# An antibody Fv against an acyl carrier protein

The starting design is an antibody Fv that rests loops from its heavy and light chains on a largely helical face of its target, an acyl carrier protein from Acetobacteraceae. Every structure and binding effect we discuss is computed, not measured.

Target: MINVQQNIAALASSEDVVLNALRVAVMRKLGSAGRRAPAIEDSSNLLEVGVVDSQGLLDLILEVEEVCGLMFDPGRINFEDGVTLRALALAFA

Starting design: VH: DVQLVESGGGLVQPGGSLRLSCTVSGISISDYPMTWVRQAPGKGLEYIGYIDSDGSTDYADSVKGRFTISKDTSKNTVYLQMNSLRAEDTAVYYCARYDPLRPIYDLWGQGTLVTVSS VL: DIQMTQSPSTLSASVGDRVTITCQSSQNLYSGRGLSWYQQKPGKAPKLLIYWGKFLQSGVPSRFSGSGSGTEFTLTISSLQPDDFATYYCAGSLTGPIWTFGQGTKLEIK

Folding the sequences together gives this model.
């Protein structure tokens, strides 16, 4: 019973862990390009603000899968709805 | 709805040049990488190259140095300039949209036939 | 470079049959992130069926499914329909928009 409750709580917090991993990965890419990191909000479209290109987006997703031990579900996000940190975070499980 | 329409195919002699166009409607090519894929008669699909949203390009070794991909965002059109054509370049040429989130080629044009023959 | 090998090259089957096509990658594609399946009929462009090794593209019938991981992936048609006789391609990628296609599997009516 206690382990079931702890597992439910761990699942409920996984979104925040993924979101933090995404932020770290984005900051690393900006640092590598010699850019100062702007204040990137969870609702900022990463492609619109020029933080990543299409190749960088794939690298970001792969890095987060590896760091968090989760799998990206591309069926839970649409490119046309905007590629935001929050939208990406919700697509990992 | 999104459509990709290739044009400019035809008969050309070895050593010649030809420019293909891929006109896109329903989306902006500024937002997506666009790719060229060809298929020789009775053969499988072969990646040719792409142009990314930022204008950067890549090419398959079989065409590198002879083919150039460009775009005109004001016409929402991607181009494939083919130079020094060879008989083995005979194929149907498709353009396709790349969705980086899937990732995949999720939309394809109908293709245009290029025949390289004397 | 990544190489993709399909088997079989040709498959004969009847309507209602369950068919399986296998694709082998020279490189580890992990959970199938860079693995897709396409259907192509003569004179037509390829049509996407499966992406990320297992996800069904919108509008594709549920009798199509993909599975596998690492270097071996499978496309399955659970109950073959007349519209399913076509050539099938797998494609693999490690680096974004650069893809390598398998040689194709022609699925023919028995």
């Amino acid at each position: 019973m206690i382990n079931v409750q702890q597992n439910i709580a761990a699942l409920a917090s996984s979104e925040d862990v993924v979101l933090n991993a995404l932020r770290v990965a984005v900051m690393r890419k900006l640092g590598s390009a010699g850019r100062r990191a702007p204040a990137i909000e969870d609702s900022s479209n990463l492609l619109e603000v020029g933080v990543v290109d299409s190749q960088g987006l794939l690298d970001l997703i792969l890095e987060v899968e590896e760091v968090c031990g989760l799998m990206f579900d591309p069926g839970r996000i649409n490119f046309e709805d905007g590629v935001t940190l929050r939208a990406l975070a919700l697509a990992f499980a | 709805d999104v459509q990709l329409v290739e044009s400019g195919g035809g008969l050309v002699q070895p050593g010649g040049s030809l420019r293909l166009s891929c006109t896109v409607s329903g989306i902006s090519i500024s937002d997506y990488p666009m790719t060229w894929v060809r298929q020789a008669p009775g053969k499988g699909l072969e990646y040719i190259g792409y142009i990314d949203s930022d204008g950067s390009t890549d090419y398959a070794d079989s065409v590198k140095g002879r083919f150039t991909i460009s775009k005109d965002t004001s016409k929402n059109t991607v181009y494939l300039q083919m130079n020094s054509l060879r008989a083995e370049d005979t194929a149907v040429y498709y353009c396709a949209r790349y969705d980086p989130l899937r990732p995949i080629y999720d939309l394809w044009g109908q293709g245009t036939l290029v025949t390289v023959s004397s | 470079d990544i190489q993709m090998t399909q088997s079989p090259s040709t498959l004969s089957a009847s309507v209602g049959d369950r068919v399986t096509i296998t694709c082998q990658s020279s490189q580890n594609l992990y959970s199938g992130r860079g693995l897709s399946w396409y259907q192509q009929k003569p004179g037509k462009a390829p049509k996407l069926l499966i992406y990320w090794g297992k996800f069904l593209q919108s509008g594709v019938p549920s009798r199509f499914s993909g599975s596998g991981s690492g270097t071996e992936f499978t496309l399955t048609i659970s109950s073959l329909q007349p519209d399913d006789f076509a050539t099938y391609y797998c494609a693999g990628s490690l680096t974004g928009p650069i893809w390598t296609f398998g040689q194709g599997t022609k699925l023919e009516i028995k």

Numbering is sequential along each chain, not by an antibody scheme. Binder residues are always marked heavy or light.

Heavy Pro100 and Leu101 sit on a hydrophobic patch formed by target Leu57, Ile77 and Phe79. Heavy Asp52 hydrogen-bonds to target Ser54, while light-chain aromatics gather around target Pro74. Each mutant is built from the running best and compared with it.

## Light G34L

We begin in CDR-L1, where light Gly34 makes no lasting contact with the target. The model suggests that G34L leaves affinity much higher than before.

The leucine lies against target Leu58, and nearby, light Trp52, Tyr30 and Arg33 gain contacts with target Leu58, Leu62 and Glu65, respectively. It probably fills a gap over a hydrophobic stretch of helix. We carry it forward.

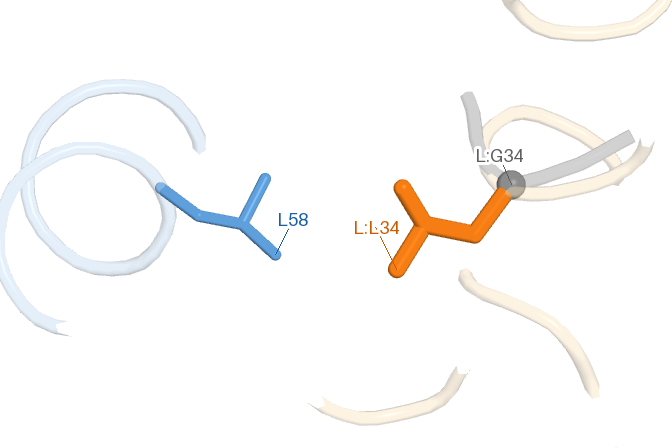
Light G34L beside target Leu58, with the old side chain gray, the new one orange and the target blue. Each close-up shows one of several predicted models, with close polar atoms joined by dashes; the text goes by what most predictions agree on, which may be fewer bonds.

## Heavy S28T, D31S and Y32W

In CDR-H1, heavy Ser28 has no steady partner, heavy Asp31 lies near target Glu48, and heavy Tyr32 touches target Phe79 and hydrogen-bonds to Glu80. Against the running best, this mutant likely wins on predicted binding.

The tryptophan covers target Phe79 and Glu80, the serine grazes Phe79, and the threonine stays free. Broader packing and relief of charge repulsion may outweigh a lost salt bridge between heavy Arg97 and target Glu80, though we cannot divide the credit. All three stay.

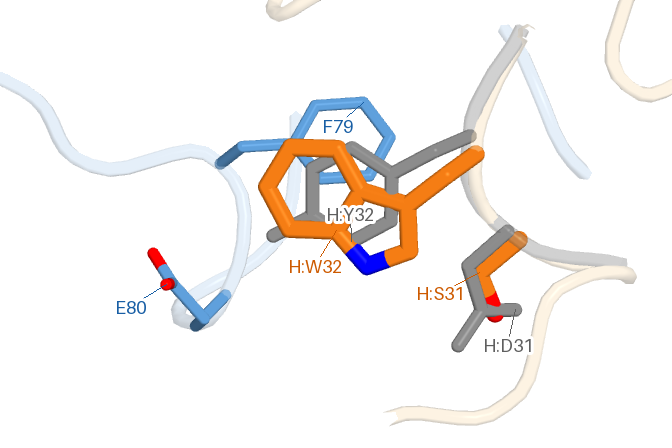
Heavy Y32W and D31S with target Phe79 and Glu80.

## Heavy R102Y, light F55Q and G96S

Heavy Arg102 in CDR-H3 hydrogen-bonds to target Asn78 and the backbone of Pro74 and Ile77. Light Phe55 in CDR-L2 touches target Asp73 and Pro74, and light Gly96 in CDR-L3 brushes target Leu58. The computed verdict on these substitutions is improved binding.

The tyrosine rests on target Pro74, the glutamine has no steady contact, and light Ser96 makes a backbone hydrogen bond to target Gln55. Heavy Pro100 also gains target Ser54 and Leu57. Better overall seating may offset the arginine's lost bonds. This mutant becomes the running best.

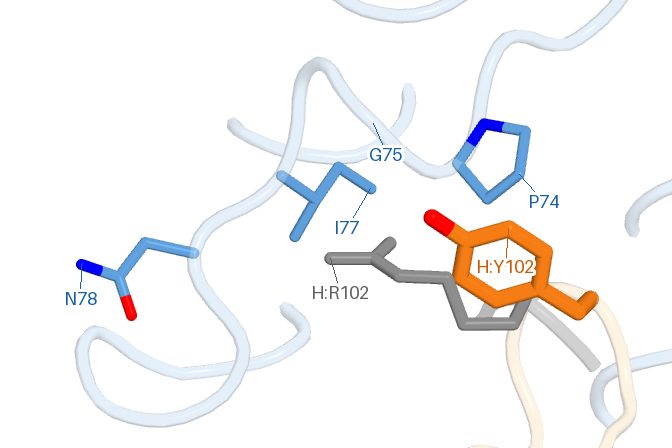
Heavy R102Y with target Pro74, Gly75, Ile77 and Asn78.

## Heavy D52N

Heavy Asp52 in CDR-H2 hydrogen-bonds to both the side chain and backbone of target Ser54, close to the like charge of target Asp53. The model suggests that D52N leaves affinity far lower than before.

The asparagine holds no steady contact. A carboxylate can accept hydrogen bonds at both oxygens, and that apparently matters more than relieving the repulsion. The aspartate stays.

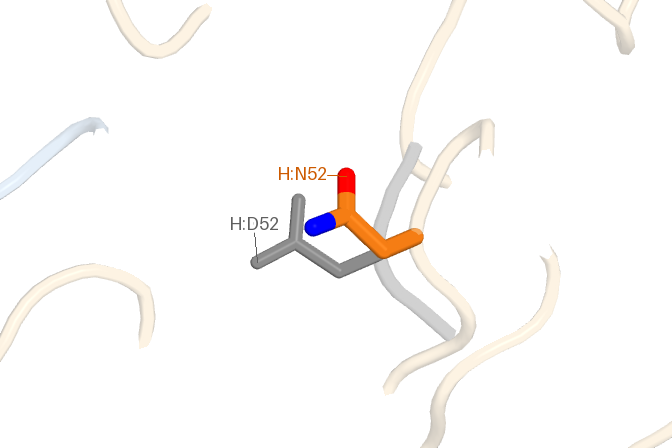
Heavy D52N, with the old binder laid onto the new pose and no target residue near enough to draw.

## Heavy W32Y and D54S, light S96G

Heavy Trp32 covers target Phe79 and Glu80, heavy Asp54 skims target Leu47 and Gly50, and light Ser96 bonds to target Gln55. Against the running best, this mutant likely loses heavily on predicted binding.

The tyrosine keeps target Phe79 and hydrogen-bonds to Glu80, heavy Ser54 finds no partner, and the glycine loses the bond to target Gln55. Two substitutions undo parts of earlier gains, which may explain the drop.

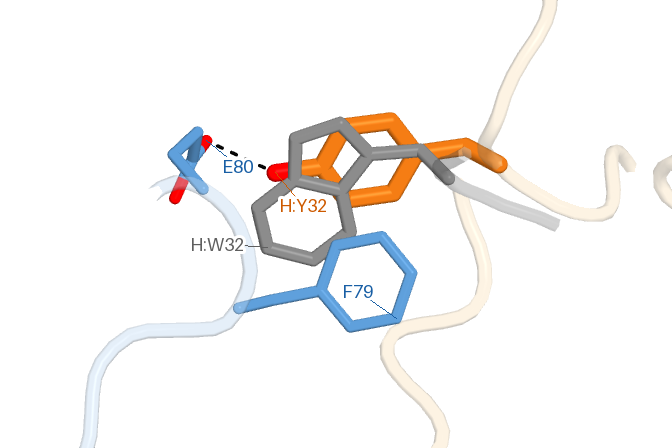
Heavy W32Y with target Phe79 and Glu80.

## Heavy L101F

Heavy Leu101 in CDR-H3 nestles among target Leu57, Phe72, Ile77 and Val83. The predicted verdict on L101F is sharply reduced binding.

The ring reaches target Phe79 and Leu88 but gives up Phe72, and heavy Ser31 loses its packing against target Glu48. Reaching further is not the same as fitting: this pocket seems to suit leucine's branched shape better than a flat ring.

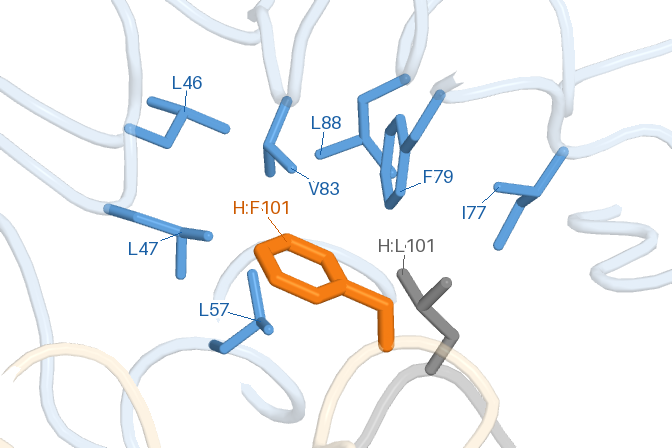
Heavy L101F among target Leu57, Ile77, Phe79, Val83 and Leu88.

## Light S96D

Light Ser96 holds target Gln55 through a backbone hydrogen bond. The model suggests that S96D leaves affinity lower than before.

The aspartate keeps that bond and adds contact with target Leu58, but light Tyr30 comes off target Leu62. That loss, or the cost of placing a charge against a hydrophobic side chain, may be responsible.

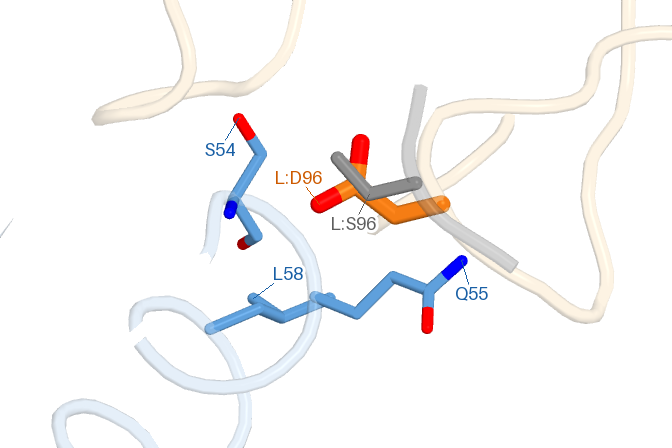
Light S96D with target Ser54, Gln55 and Leu58.

## Heavy S31V, W32M and Y102W

Heavy Ser31 hydrogen-bonds to target Glu48, heavy Trp32 lies on target Phe79 and Glu80, and heavy Tyr102 meets target Pro74. Against the running best, the trio likely loses on modelled binding by a wide margin.

The valine touches target Leu47 and Glu48 without the hydrogen bond, the methionine keeps only Phe79, and the new tryptophan spans target Pro74 and Gly75. Heavy Asp54 also nears target Asp53. Repulsion and a looser CDR-H1 could both contribute.

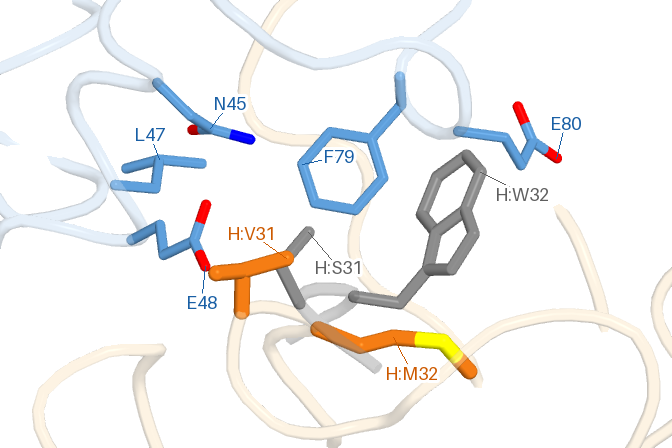
Heavy S31V and W32M with target Leu47, Glu48, Phe79 and Glu80.

## Heavy D52S and S53H, light Y30F

Heavy Asp52 bonds to target Ser54, heavy Ser53 touches target Leu47, and light Tyr30 bonds to target Gln55 while leaning on Leu62. The model's verdict on this set is greatly reduced binding.

No reliable pose emerges, so we cannot read new contacts. Removing the carboxylate and the tyrosine hydroxyl plausibly costs both chains a polar anchor.

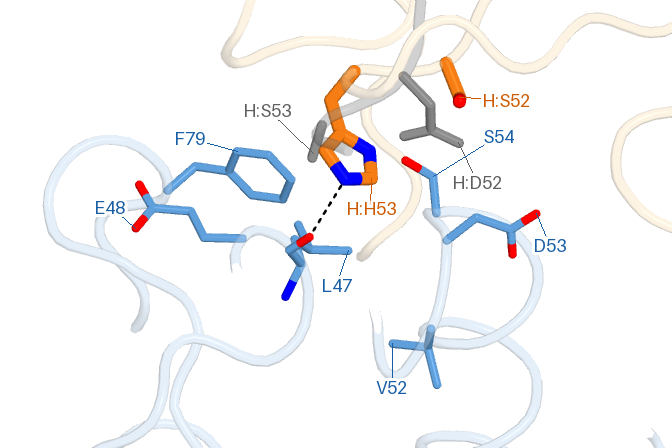
Heavy S53H and D52S with target Leu47, Asp53 and Ser54.

## Light W99I

Light Trp99 in CDR-L3 has no stable contact with the target. The model suggests that W99I leaves affinity much lower than before.

The isoleucine makes none either, yet the pose shifts. Heavy Asp52 loses its bond to the backbone of target Ser54, and heavy Pro100 leaves target Phe79. The tryptophan probably supports the loops that do the touching.

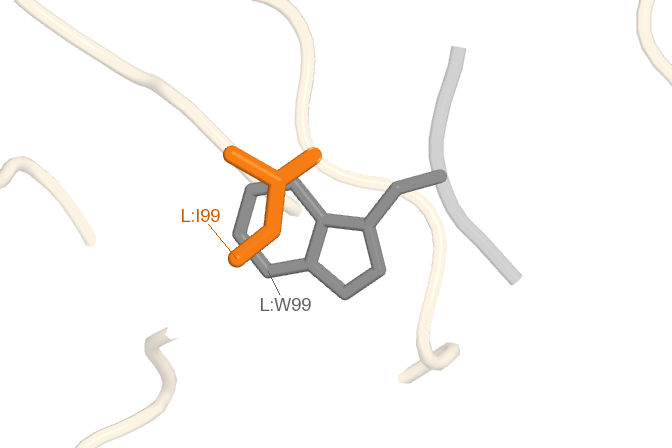
Light W99I, with no target residue close enough to show.

## Heavy S53T and Y102S, light S96A

Heavy Ser53 meets target Leu47, heavy Tyr102 rests on target Pro74, and light Ser96 bonds to target Gln55. Against the running best, this combination likely loses badly on computed binding.

Each new residue merely brushes the old partner, and heavy Pro100 and Leu101 lose target Leu57 and Phe72, respectively. Loosening the edges may unsettle the centre.

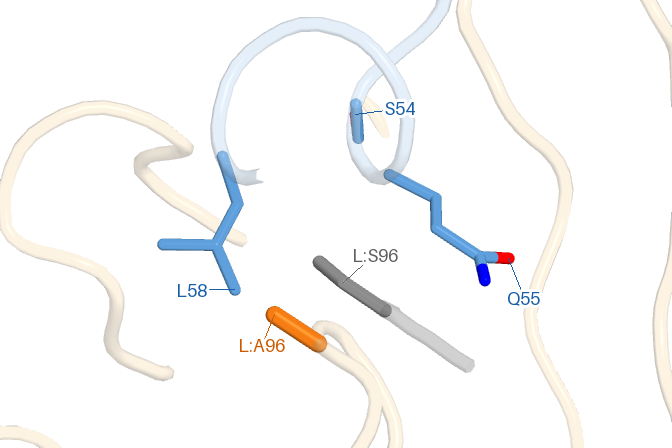
Light S96A with target Ser54, Gln55 and Leu58.

## Heavy Y98N, P100R and L101Y

Heavy Tyr98 grazes target Ser54, heavy Pro100 sits against target Ser54, Leu57 and Phe79, and heavy Leu101 fills the neighbouring pocket. The predicted verdict on this mutant is much weaker binding.

The model cannot place the complex with confidence. A charge and a hydroxyl would probably be costly to bury in so hydrophobic a patch.

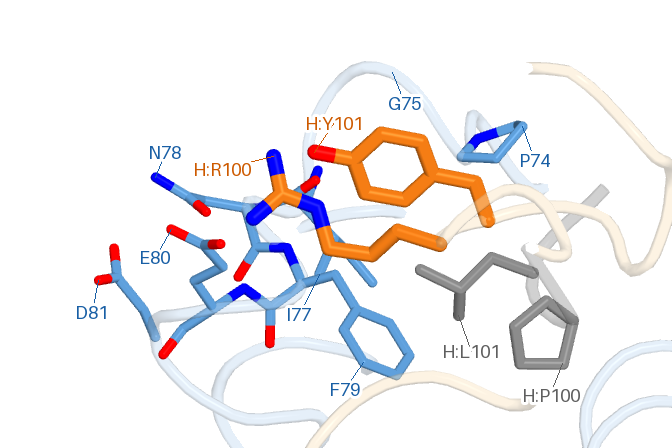
Heavy L101Y and P100R, laid onto the earlier design's pose, with target Pro74, Ile77, Phe79 and Glu80.

## Heavy W32Y and P100T, light S96D

Heavy Trp32 and Pro100 share target Phe79, while light Ser96 bonds to target Gln55. The model suggests that these substitutions leave affinity far below that of the running best.

The pose is too uncertain for contacts to explain this. Light S96D is already unfavorable alone, and changing two partners of target Phe79 may add to the cost.

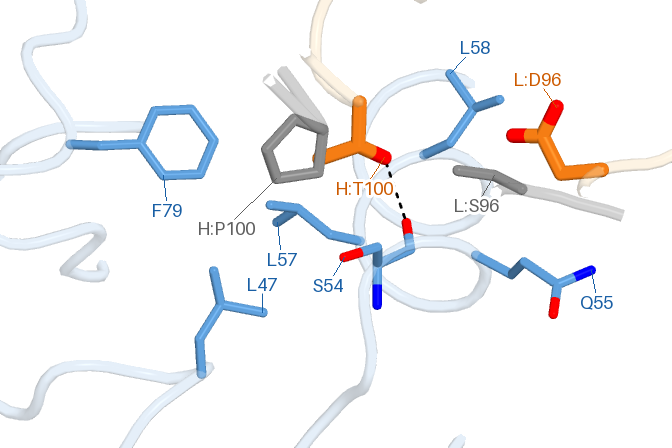
Heavy P100T and light S96D with target Ser54, Gln55, Leu57, Leu58 and Phe79.

## Heavy P100T and L101P, light S96A

Heavy Pro100 and Leu101 cover the patch around target Leu57, and light Ser96 holds target Gln55. Against the running best, this mutant likely loses a great deal of predicted affinity.

The threonine touches target Leu47 and Leu57, and the alanine keeps the backbone bond. The new proline meets target Phe79 and Val83 but misses Leu57, Phe72 and Ile77, so it may underfill the pocket or bend the loop.

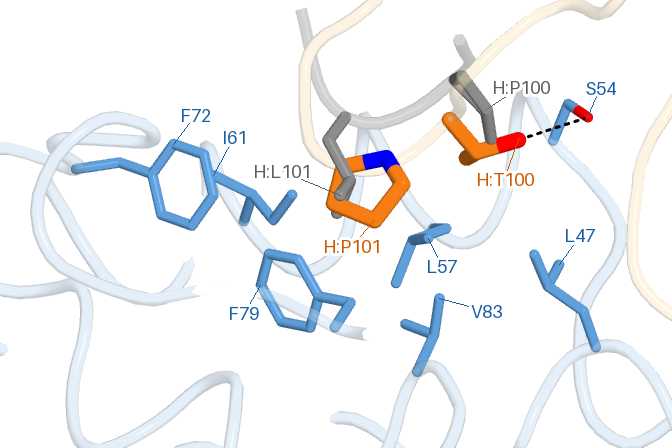
Heavy L101P and P100T with target Leu47, Leu57, Phe72, Phe79 and Val83.

## Heavy P100G and L101F, light S96R

Again we start from heavy Pro100 and Leu101 on the hydrophobic patch and light Ser96 at target Gln55. The computed verdict on these replacements is severely reduced binding.

There is no trustworthy pose to inspect. Heavy L101F is costly by itself, and glycine may slacken the loop further. The arginine's share is unknown.

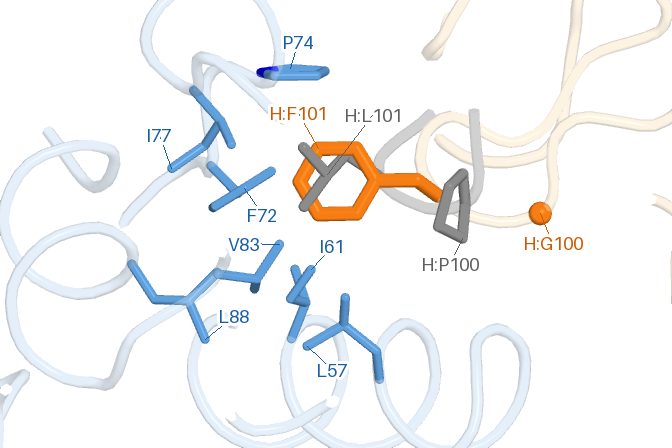
Heavy L101F and P100G with target Leu57, Phe72, Ile77 and Val83.

## Heavy T28I and Y102D, light S96D

Heavy Thr28 just reaches target Glu80, heavy Tyr102 lies on target Pro74, and light Ser96 bonds to target Gln55. The model suggests that this set leaves affinity much lower than before.

It finds no dependable arrangement for the complex. Removing an aromatic contact while bringing negative charges toward an already acidic face is a plausible cause.

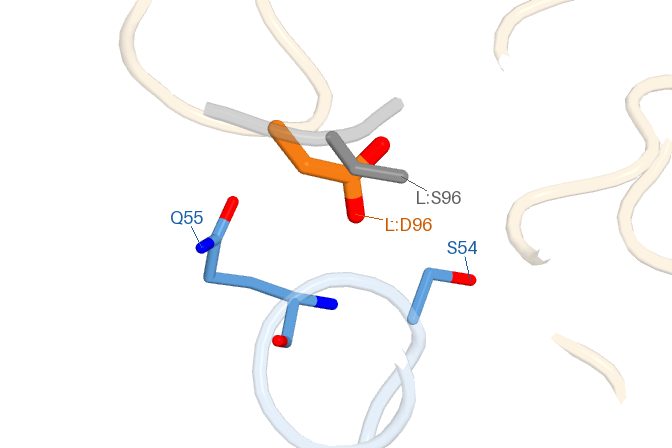
Light S96D, laid onto the earlier design's pose, with target Ser54 and Gln55.

## The resulting design and what the target wants

The overall best is the third mutant, carrying heavy S28T, D31S, Y32W and R102Y with light G34L, F55Q and G96S. It is predicted to bind far better than the start, with a confidently modelled interface.

Final design: VH: DVQLVESGGGLVQPGGSLRLSCTVSGITISSWPMTWVRQAPGKGLEYIGYIDSDGSTDYADSVKGRFTISKDTSKNTVYLQMNSLRAEDTAVYYCARYDPLYPIYDLWGQGTLVTVSS VL: DIQMTQSPSTLSASVGDRVTITCQSSQNLYSGRLLSWYQQKPGKAPKLLIYWGKQLQSGVPSRFSGSGSGTEFTLTISSLQPDDFATYYCAGSLTSPIWTFGQGTKLEIK

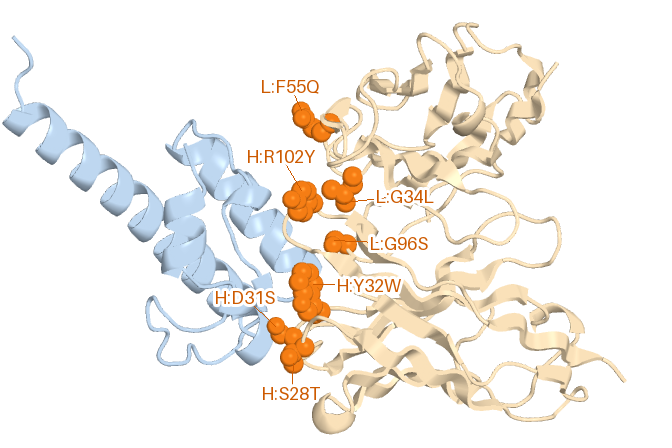
The whole final complex, with the target pale blue, the binder pale orange and side chains that differ from the start as orange spheres.

The predictions favor a closely fitted hydrophobic centre: proline at heavy 100 and leucine at heavy 101 on the patch around target Leu57, and leucine at light 34 over target Leu58. Light Leu34 is the only gain traced to a single substitution.

Around that centre, they favor aspartate at heavy 52 to bond with target Ser54, and tryptophan at light 99, apparently as a support. With less certainty, since these changed in groups, they favor heavy Trp32 on target Phe79 and Glu80, heavy Tyr102 on target Pro74, heavy Ser31 at target Glu48, and light Tyr30 and Ser96 at target Gln55.

They disfavor phenylalanine at heavy 101, negative charge at light 96, and combinations that rebuild the tip of CDR-H3. They also caution against neutralizing heavy Asp52 merely because another acid is near, or trimming light Trp99 merely because it does not touch the target.